# An antibody at the surface of an AraC family regulator

The surface this antibody covers is a patch of helices and connecting loops, where phenylalanine and leucine side chains lie among asparagines and charged residues. It belongs to an AraC family transcriptional regulator from Bacteroidota, and the sequence here may be just one domain of that protein.

The target: MYLHTLISREISSFKSIIEMNTYSNLKLEEIAFLCNMSLSTFKRRFISEYNEAPGKWLKNKRLQRAKKMLESGNLKPSDIYLEMGYNNLSNFSTAFKKKFGVSPKNVF

The starting binder, an antibody Fv: VH: EVQLVESGGGVVQPGRSLRLSCAASGFTFSRYSMHWVRQAPGKGPEWVAVIGQNGANKHSADSVKGRFTISRDNSFNTLYLQMNSLGPEDTAVYYCARAEYRVLGGRLSIYFDFWGQGTLVTVSS VL: QSVLTQPPSVSGAPGQRVTISCTGSSSNIGGGRYVHWYQQLPGRAPKLLIFDNNKRPSGVPDRFSGSKSGTSASLAITGLQTEDEAYYYCQSSDDDKFTWVFGGGTKVTVL

Predicted starting complex, target first:
């Protein structure tokens, strides 16, 4: 019972930590650290549960959210790129255009 | 009350090794990431190394990488620092520090809420 | 050669206000990273004074306050008292993972 309870809480903590950090500025190594896992263990566990590499999964989630925020018309790329986990606007714009085919300034 | 007590410091010749220990009490040691922070005479603190709660995840500053190894024994509530190939630049008071980790506004906040009294390491010929 | 720049010293008479600056860069304070402050009395261990820019742990008097703007942070001490004579250090994290940076320290002298 004791070991099963710890494993269950750990599994719940894993998904909860990922949900809490999907749109954070944390690096994969930092998320793994919060999960009490080595990066390699974290990546294996993530792929097992999400069927996708965590770096790609997070990037896609963040870009999809950014697109929705810009489509609202209330926000500019300069208002959101840090919240999406990018360190500068140029990197955000390049990644956004690569995924959606348009620059973030021109979303419609 | 939280206590952190460092030991193992001393005077050593360049090229030698020392092992520091930090005895922890007054909290659940295994629930905290632990750090070593050093302070050379007349200087500000310098972060040295971190170890995660269960001993997975170890990271160290570039200045000590390959020479220093952090470890812990959660059954004895003890943190360790193995220091090899010591040079004069390693002369400092070495502190054991407990950290709080918080995610706020999409950023990781880490601060050291308790420090030991430190143990002095002097590297001289 | 501290990553965060602090003045080496500040001084004030009892009852006065002093401030201590902590200047970083876009890779730390300016990148939305939090600033923490420590007090180190002579011969004592460092003690957490302010965390998350402006929050006080239990037992720290409200005459200590912190703020952050742009690439800089500030610690203010109002109603300066003789027991406030100490070294004060700022600390933050860096955009590089698992990198913690400190200021070189500021000695507060009570005249």
């Amino acid at each position: 019972m004791y070991l099963h309870t710890l494993i269950s809480r750990e599994i719940s903590s894993f998904k909860s930590i990922i949900e809490m950090n999907t749109y954070s500025n944390l690096k994969l190594e930092e998320i793994a650290f919060l999960c009490n896992m080595s990066l390699s263990t974290f990546k294996r566990r993530f792929i097992s549960e999400y069927n996708e590499a965590p770096g790609k999964w997070l990037k896609n989630k963040r870009l999809q959210r950014a697109k929705k925020m810009l489509e609202s018309g209330n926000l500019k790329p300069s208002d959101i790129y840090l919240e999406m986990g990018y360190n500068n606007l140029s990197n955000f714009s390049t990644a956004f255009k690569k995924k959606f085919g348009v620059s973030p300034k021109n979303v419609f | 009350e939280v206590q952190l007590v460092e030991s193992g410091g001393g005077v050593v010749q360049p090229g030698r090794s020392l092992r520091l220990s930090c005895a922890a009490s007054g909290f659940t040691f295994s629930r905290y990431s632990m750090h070593w922070v050093r302070q050379a005479p007349g200087k500000g603190p310098e972060w040295v190394a971190v170890i995660g709660q269960n001993g997975a995840n170890k990271h160290s500053a570039d200045s000590v990488k390959g020479r220093f190894t952090i470890s812990r024994d959660n059954s004895f509530n003890t943190l360790y620092l193995q220091m090899n190939s010591l040079g004069p630049e390693d002369t400092a008071v070495y502190y054991c520090a407990r950290a709080e980790y918080r995610v706020l506004g999409g950023r990781l906040s880490i601060y050291f809420d308790f420090w030991g009294q430190g143990t002095l390491v002097t590297v001289s010929s | 050669q501290s990553v965060l720049t602090q003045p080496p010293s500040v001084s004030g008479a009892p009852g006065q206000r002093v401030t201590i600056s902590c200047t970083g860069s876009s890779s730390n304070i300016g990148g939305g990273r939090y600033v923490h402050w420590y007090q180190q009395l002579p011969g004592r261990a460092p003690k957490l004074l302010i965390f998350d820019n402006n929050k006080r742990p239990s037992g720290v008097p409200d005459r200590f306050s912190g703020s952050k703007s742009g690439t800089s942070a500030s610690l203010a001490i109002t109603g300066l008292q003789t027991e406030d004579e100490a070294y004060y250090y700022c600390q933050s994290s860096d955009d590089d993972k698992f990198t913690w940076v400190f200021g070189g320290g500021t000695k507060v002298t009570v005249l």

Numbering runs sequentially along each chain rather than following an antibody scheme. Every structure and binding effect below is computed, not measured. Each trial edits the best design so far, called the reference.

## The heavy-chain loops and their light-chain neighbours

Trial 1 makes two heavy-chain edits, N to Q at position 54 and L to H at position 108. Of the reference and this variant, the reference is predicted to be by far the better binder. In the reference, heavy-chain N54 in CDR-H2 hydrogen-bonds to the backbone of target N36, while heavy-chain L108 in CDR-H3 nestles against target L26, E30 and L34. A longer amide could miss that bond, and a polar ring could suit the leucines poorly, but the variant cannot be placed reliably enough to tell.

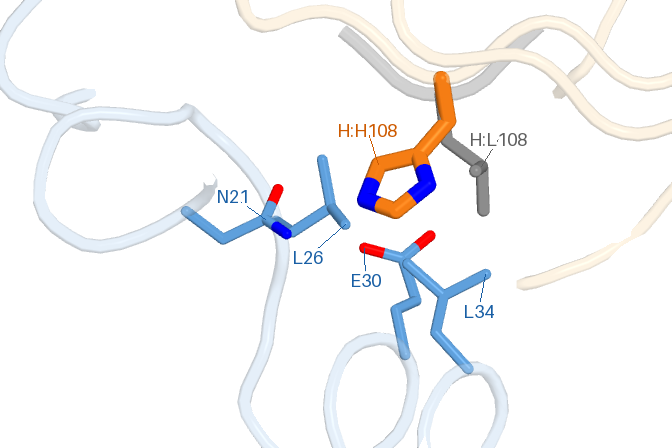
Heavy-chain L to H at position 108, overlaid on the reference pose, with the old side chain gray, the new one orange, and target N21, L26, E30 and L34 blue. These views use one predicted model apiece and draw its polar contacts as dashes; a bond that most other predictions lack is treated as absent in the text.

Trial 2 changes L to Y at heavy-chain position 108. The prediction places it far below the reference. No dependable structure emerges, but this time the loss belongs to a single edit. Tyrosine's broad, rigid ring probably fits badly where leucine meets target L26 and L34.

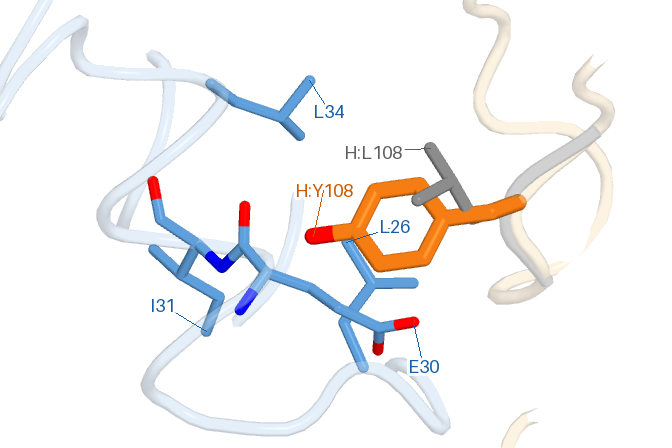
Heavy-chain L to Y at position 108, overlaid on the reference pose beside target L26, E30, I31 and L34.

Trial 3 pairs V to I at heavy-chain position 103 with F to L at light-chain position 98. Predicted binding is weaker. The original valine rests on target L26, and the phenylalanine, in CDR-L3, lies across target E29, E30 and F33. Both replacements remain hydrophobic, which suggests that shape matters, though the new contacts are uncertain and either edit could be responsible.

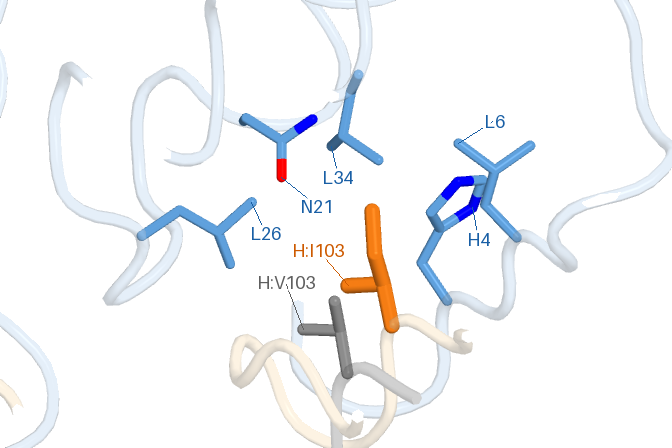
Heavy-chain V to I at position 103, with target H4, L6, N21, L26 and L34.

Trial 4 modifies the binder through A to G at heavy-chain position 56 and R to E at light-chain position 33, and its computed affinity falls. The alanine only grazes target N36 and S38, and the arginine, in CDR-L1, just reaches target N25. Glycine loosens a backbone and glutamate reverses the charge, but with no trustworthy model of the variant, these faint contacts do not explain the loss.

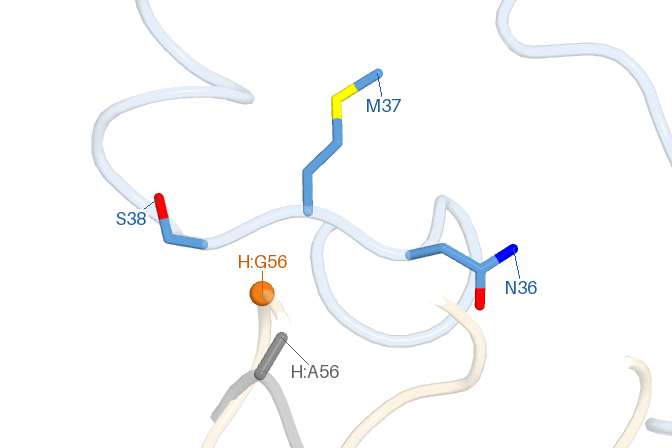
Heavy-chain A to G at position 56, with target N36, M37 and S38.

## Along CDR-H3

Trial 5 changes R to M at heavy-chain position 107. Neither design is predicted to be clearly the better binder, so the reference stays. Methionine leans on target N25 as arginine does, and heavy-chain N57 picks up packing against target M37. A long, flexible side chain seems sufficient in this setting, charged or not.

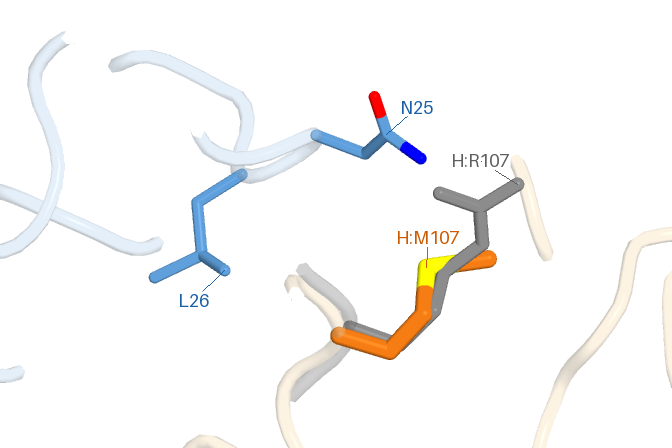
Heavy-chain R to M at position 107 beside target N25 and L26, with the reference overlaid on the variant's pose.

Trial 6 changes L to N at heavy-chain position 108. The calculation puts it far below the reference. Its placement on the target is unresolved, but asparagine is branched much like leucine while being polar. The likely cost is the loss of hydrophobic contact with target L26 and L34.

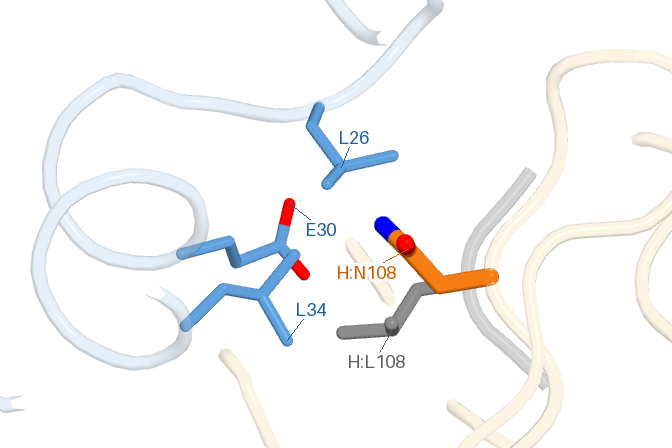
Heavy-chain L to N at position 108, overlaid on the reference pose near target L26, E30 and L34.

Trial 7 combines L to I at heavy-chain position 108 with R to K at light-chain position 33. Binding is expected to be much weaker. Lysine keeps the positive charge at a position that brushes target N25. Isoleucine branches closer to the backbone than leucine, which might spoil the fit against target L26, E30 and L34. That remains a guess, since the edits come together and the modelled complex is unreliable.

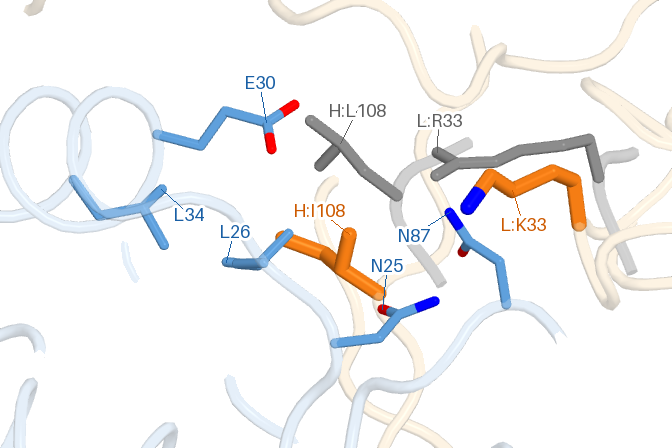
Heavy-chain L to I at position 108 and light-chain R to K at position 33, with target N25, L26, E30, L34 and N87.

Trial 8 brings in Y to A at heavy-chain position 101 and F to N at light-chain position 98, and predicted affinity drops sharply. Both original rings press on target F33. The variant has no clear binding geometry, but removing both plausibly strips away much of the hydrophobic cover around that residue.

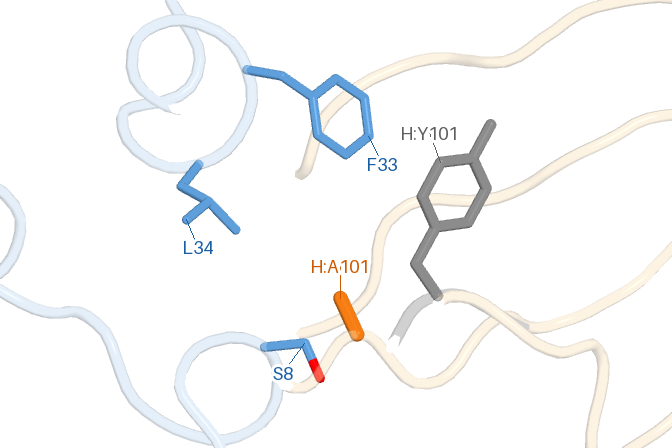
Heavy-chain Y to A at position 101, with target S8, F33 and L34.

Trial 9 makes the heavy-chain edits N to D at position 54 and L to V at position 108. Of the two designs, the reference is the far better predicted binder. The new contacts cannot be read with confidence. Aspartate lacks the amide donor that may serve the bond to target N36, and valine may be too short to span target L26 and L34.

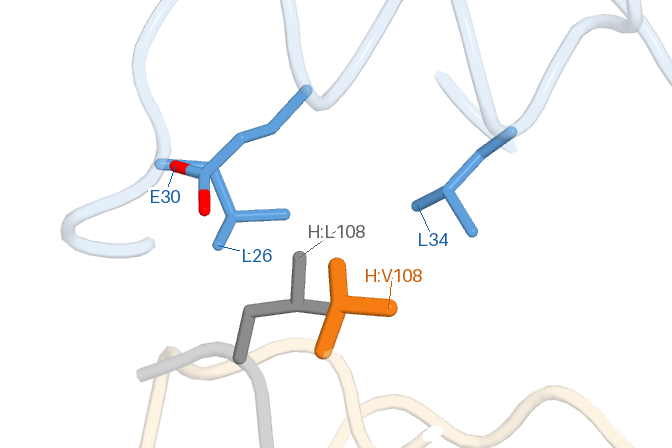
Heavy-chain L to V at position 108, with target L26, E30 and L34.

## Around target F33 and the N-terminal segment

Trial 10 changes N to S at heavy-chain position 57, in CDR-H2. The prediction places it above the reference, and the edit is carried forward. Serine keeps the contact with target F33 but gives up a hydrogen bond to the backbone of target M37.

Elsewhere, heavy-chain Y101 and V103 gain backbone hydrogen bonds with target S8 and L6, and light-chain R33 forms a salt bridge with target E30. Heavy-chain Q53 loses its bond to target N36, and light-chain K97 loses its packing and salt bridge with target E29. The smaller side chain may let the whole interface settle differently.

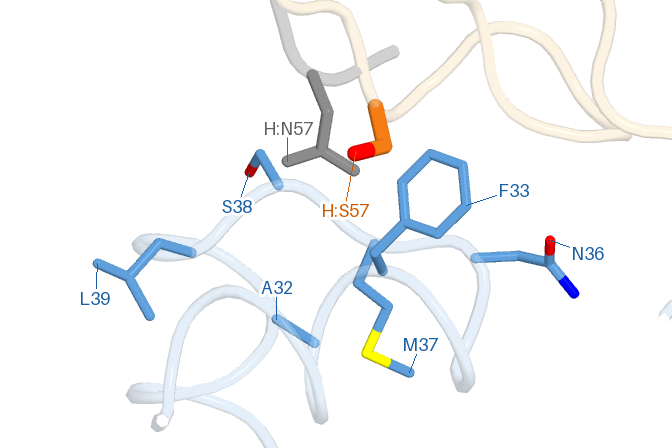
Heavy-chain N to S at position 57, with target F33, N36, M37 and S38.

Trial 11 makes the heavy-chain edits Y to Q at position 32 and R to N at position 102. Modelled binding is weaker. The tyrosine, in CDR-H1, lies against target R9, whereas glutamine finds no lasting partner. Heavy-chain position 102 stays peripheral, skimming target T5 instead of L6 and I7. Hydrogen bonds from heavy-chain E100, Y101 and V103 to target S8 and L6 also vanish, so a looser hold on this segment may contribute.

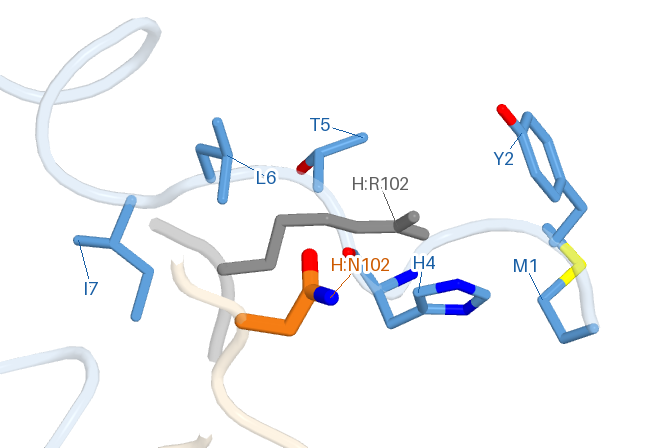
Heavy-chain R to N at position 102, with target H4, T5, L6 and I7.

Trial 12 alters the binder through Y to H at heavy-chain position 101 and D to N at light-chain position 95, and its predicted affinity rises. Both edits join the reference. Histidine sits against target L34, where tyrosine touches target S8 and F33. Hydrogen bonds to target S8 and L6 disappear, so they are apparently dispensable, while heavy-chain Q53 regains its bond to target N36. Light-chain position 95 only grazes target K27 before and after. These contacts do not reveal which edit helps.

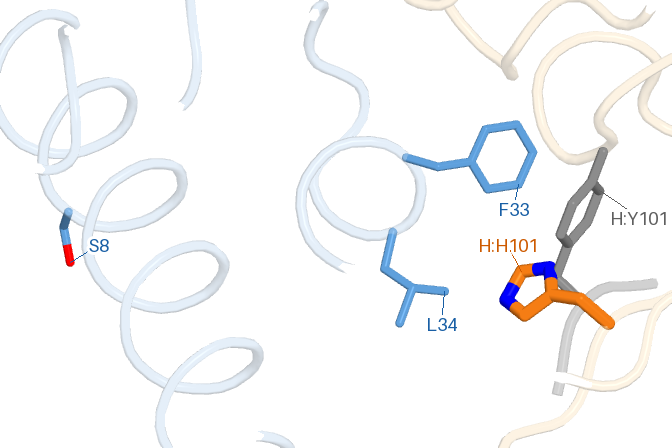
Heavy-chain Y to H at position 101, with target S8, F33 and L34.

## CDR-H2 and the rim of the site

Trial 13 makes the heavy-chain edits S to I at position 57 and G to Q at position 106. Between variant and reference, the prediction strongly favors the reference. Serine by now only brushes target F33, M37 and S38, whereas isoleucine presses on the first two. Glutamine keeps the backbone bond to target N25 and adds contact with target S24. The binder shifts, gaining contacts that include a salt bridge from light-chain D96 to target K27, while heavy-chain V50 leaves target F33. The added bulk may force a poorer overall fit despite the new contacts.

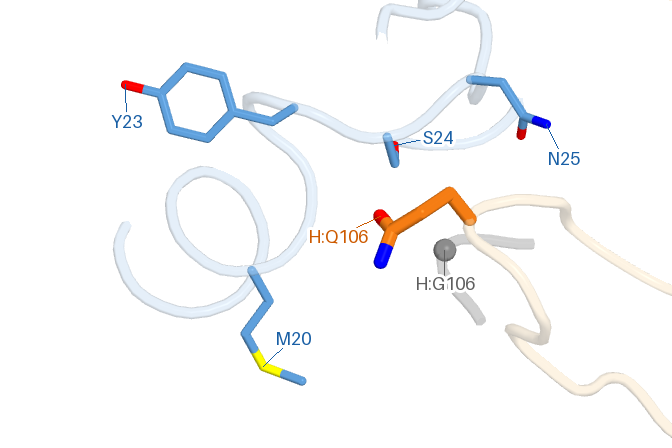
Heavy-chain G to Q at position 106, with target M20, Y23, S24 and N25.

Trial 14 changes S to E at heavy-chain position 57. It is computed to fall below the reference. Glutamate lies against target F33, M37 and S38 and hydrogen-bonds to the S38 backbone, but the binder again moves. Taken with asparagine and isoleucine, this suggests that the position suits a small residue.

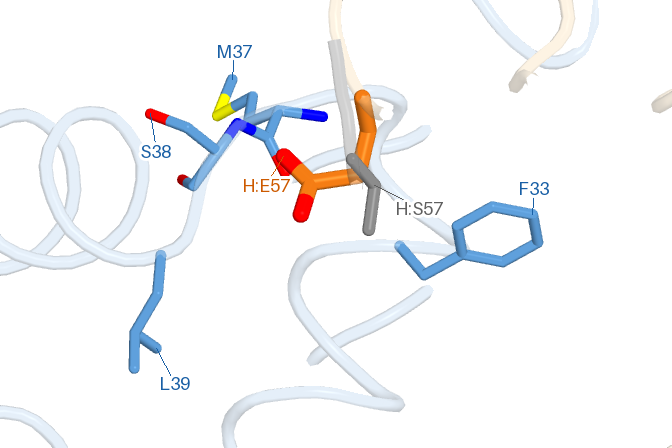
Heavy-chain S to E at position 57, with target F33, M37, S38 and L39.

Trial 15 pairs S to T at heavy-chain position 109 with G to A at light-chain position 31. Predicted binding is stronger, and both edits are kept. Neither original residue touches the target consistently, nor does threonine, and alanine barely reaches target L82. Light-chain N95 gains hydrogen bonds to target N25 and K27. Against that, light-chain R33 approaches the like-charged target K27, and heavy-chain V50 and Q53 lose packing on target F33 and N36. The benefit may be indirect, through loop shape.

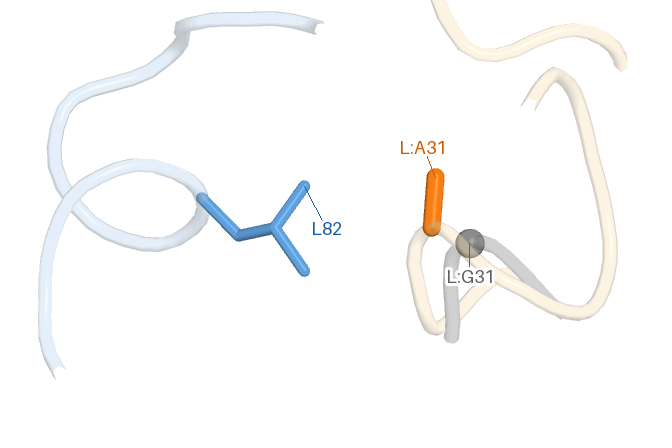
Light-chain G to A at position 31, with target L82.

## The interface as a whole

The best design comes from trial 15 and is predicted to bind far better than the start. Its heavy chain carries N to S at position 57, Y to H at position 101 and S to T at position 109. Its light chain carries G to A at position 31 and D to N at position 95.

Its sequence: VH: EVQLVESGGGVVQPGRSLRLSCAASGFTFSRYSMHWVRQAPGKGPEWVAVIGQNGASKHSADSVKGRFTISRDNSFNTLYLQMNSLGPEDTAVYYCARAEHRVLGGRLTIYFDFWGQGTLVTVSS VL: QSVLTQPPSVSGAPGQRVTISCTGSSSNIGAGRYVHWYQQLPGRAPKLLIFDNNKRPSGVPDRFSGSKSGTSASLAITGLQTEDEAYYYCQSSDNDKFTWVFGGGTKVTVL

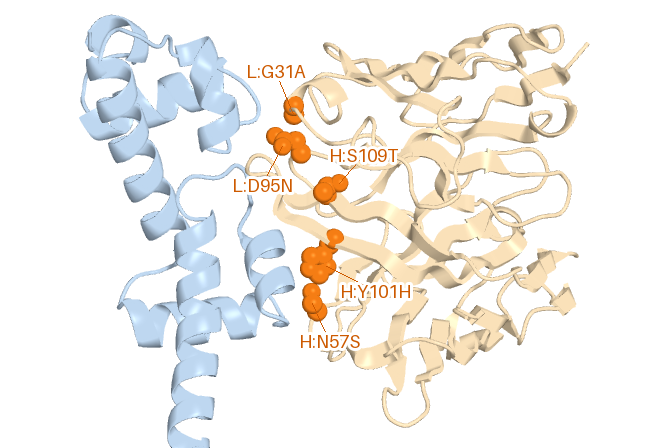
The final complex, with the target pale blue, the binder pale orange, and side chains that differ from the start as orange spheres.

The predictions favor a closely fitted hydrophobic centre. Leucine is the clearest preference at heavy-chain position 108, which ends up against target E30: every variant replacing it fares far worse, including the lone edits to tyrosine and asparagine. Heavy-chain V103 covers target L26, while heavy-chain S33, H101 and I110 and light-chain F98 surround target F33. Rings at heavy-chain 101 and light-chain 98 look worth keeping, though that evidence comes from paired edits.

Around this centre, the favored design supplies polar partners. Heavy-chain Q53 and N54 hydrogen-bond to target N36, the heavy-chain G106 backbone to target N25, and light-chain N95 to target N25, K27 and N87. Light-chain R33 pairs with target E30, and heavy-chain R107 with target E83, although methionine serves about as well at 107 in the starting design.

Finally, the predictions favor a small serine at heavy-chain position 57. They argue against adding bulk there merely to gain contacts, against stripping the rings from around target F33, and against assuming that one hydrophobic side chain can stand in for another.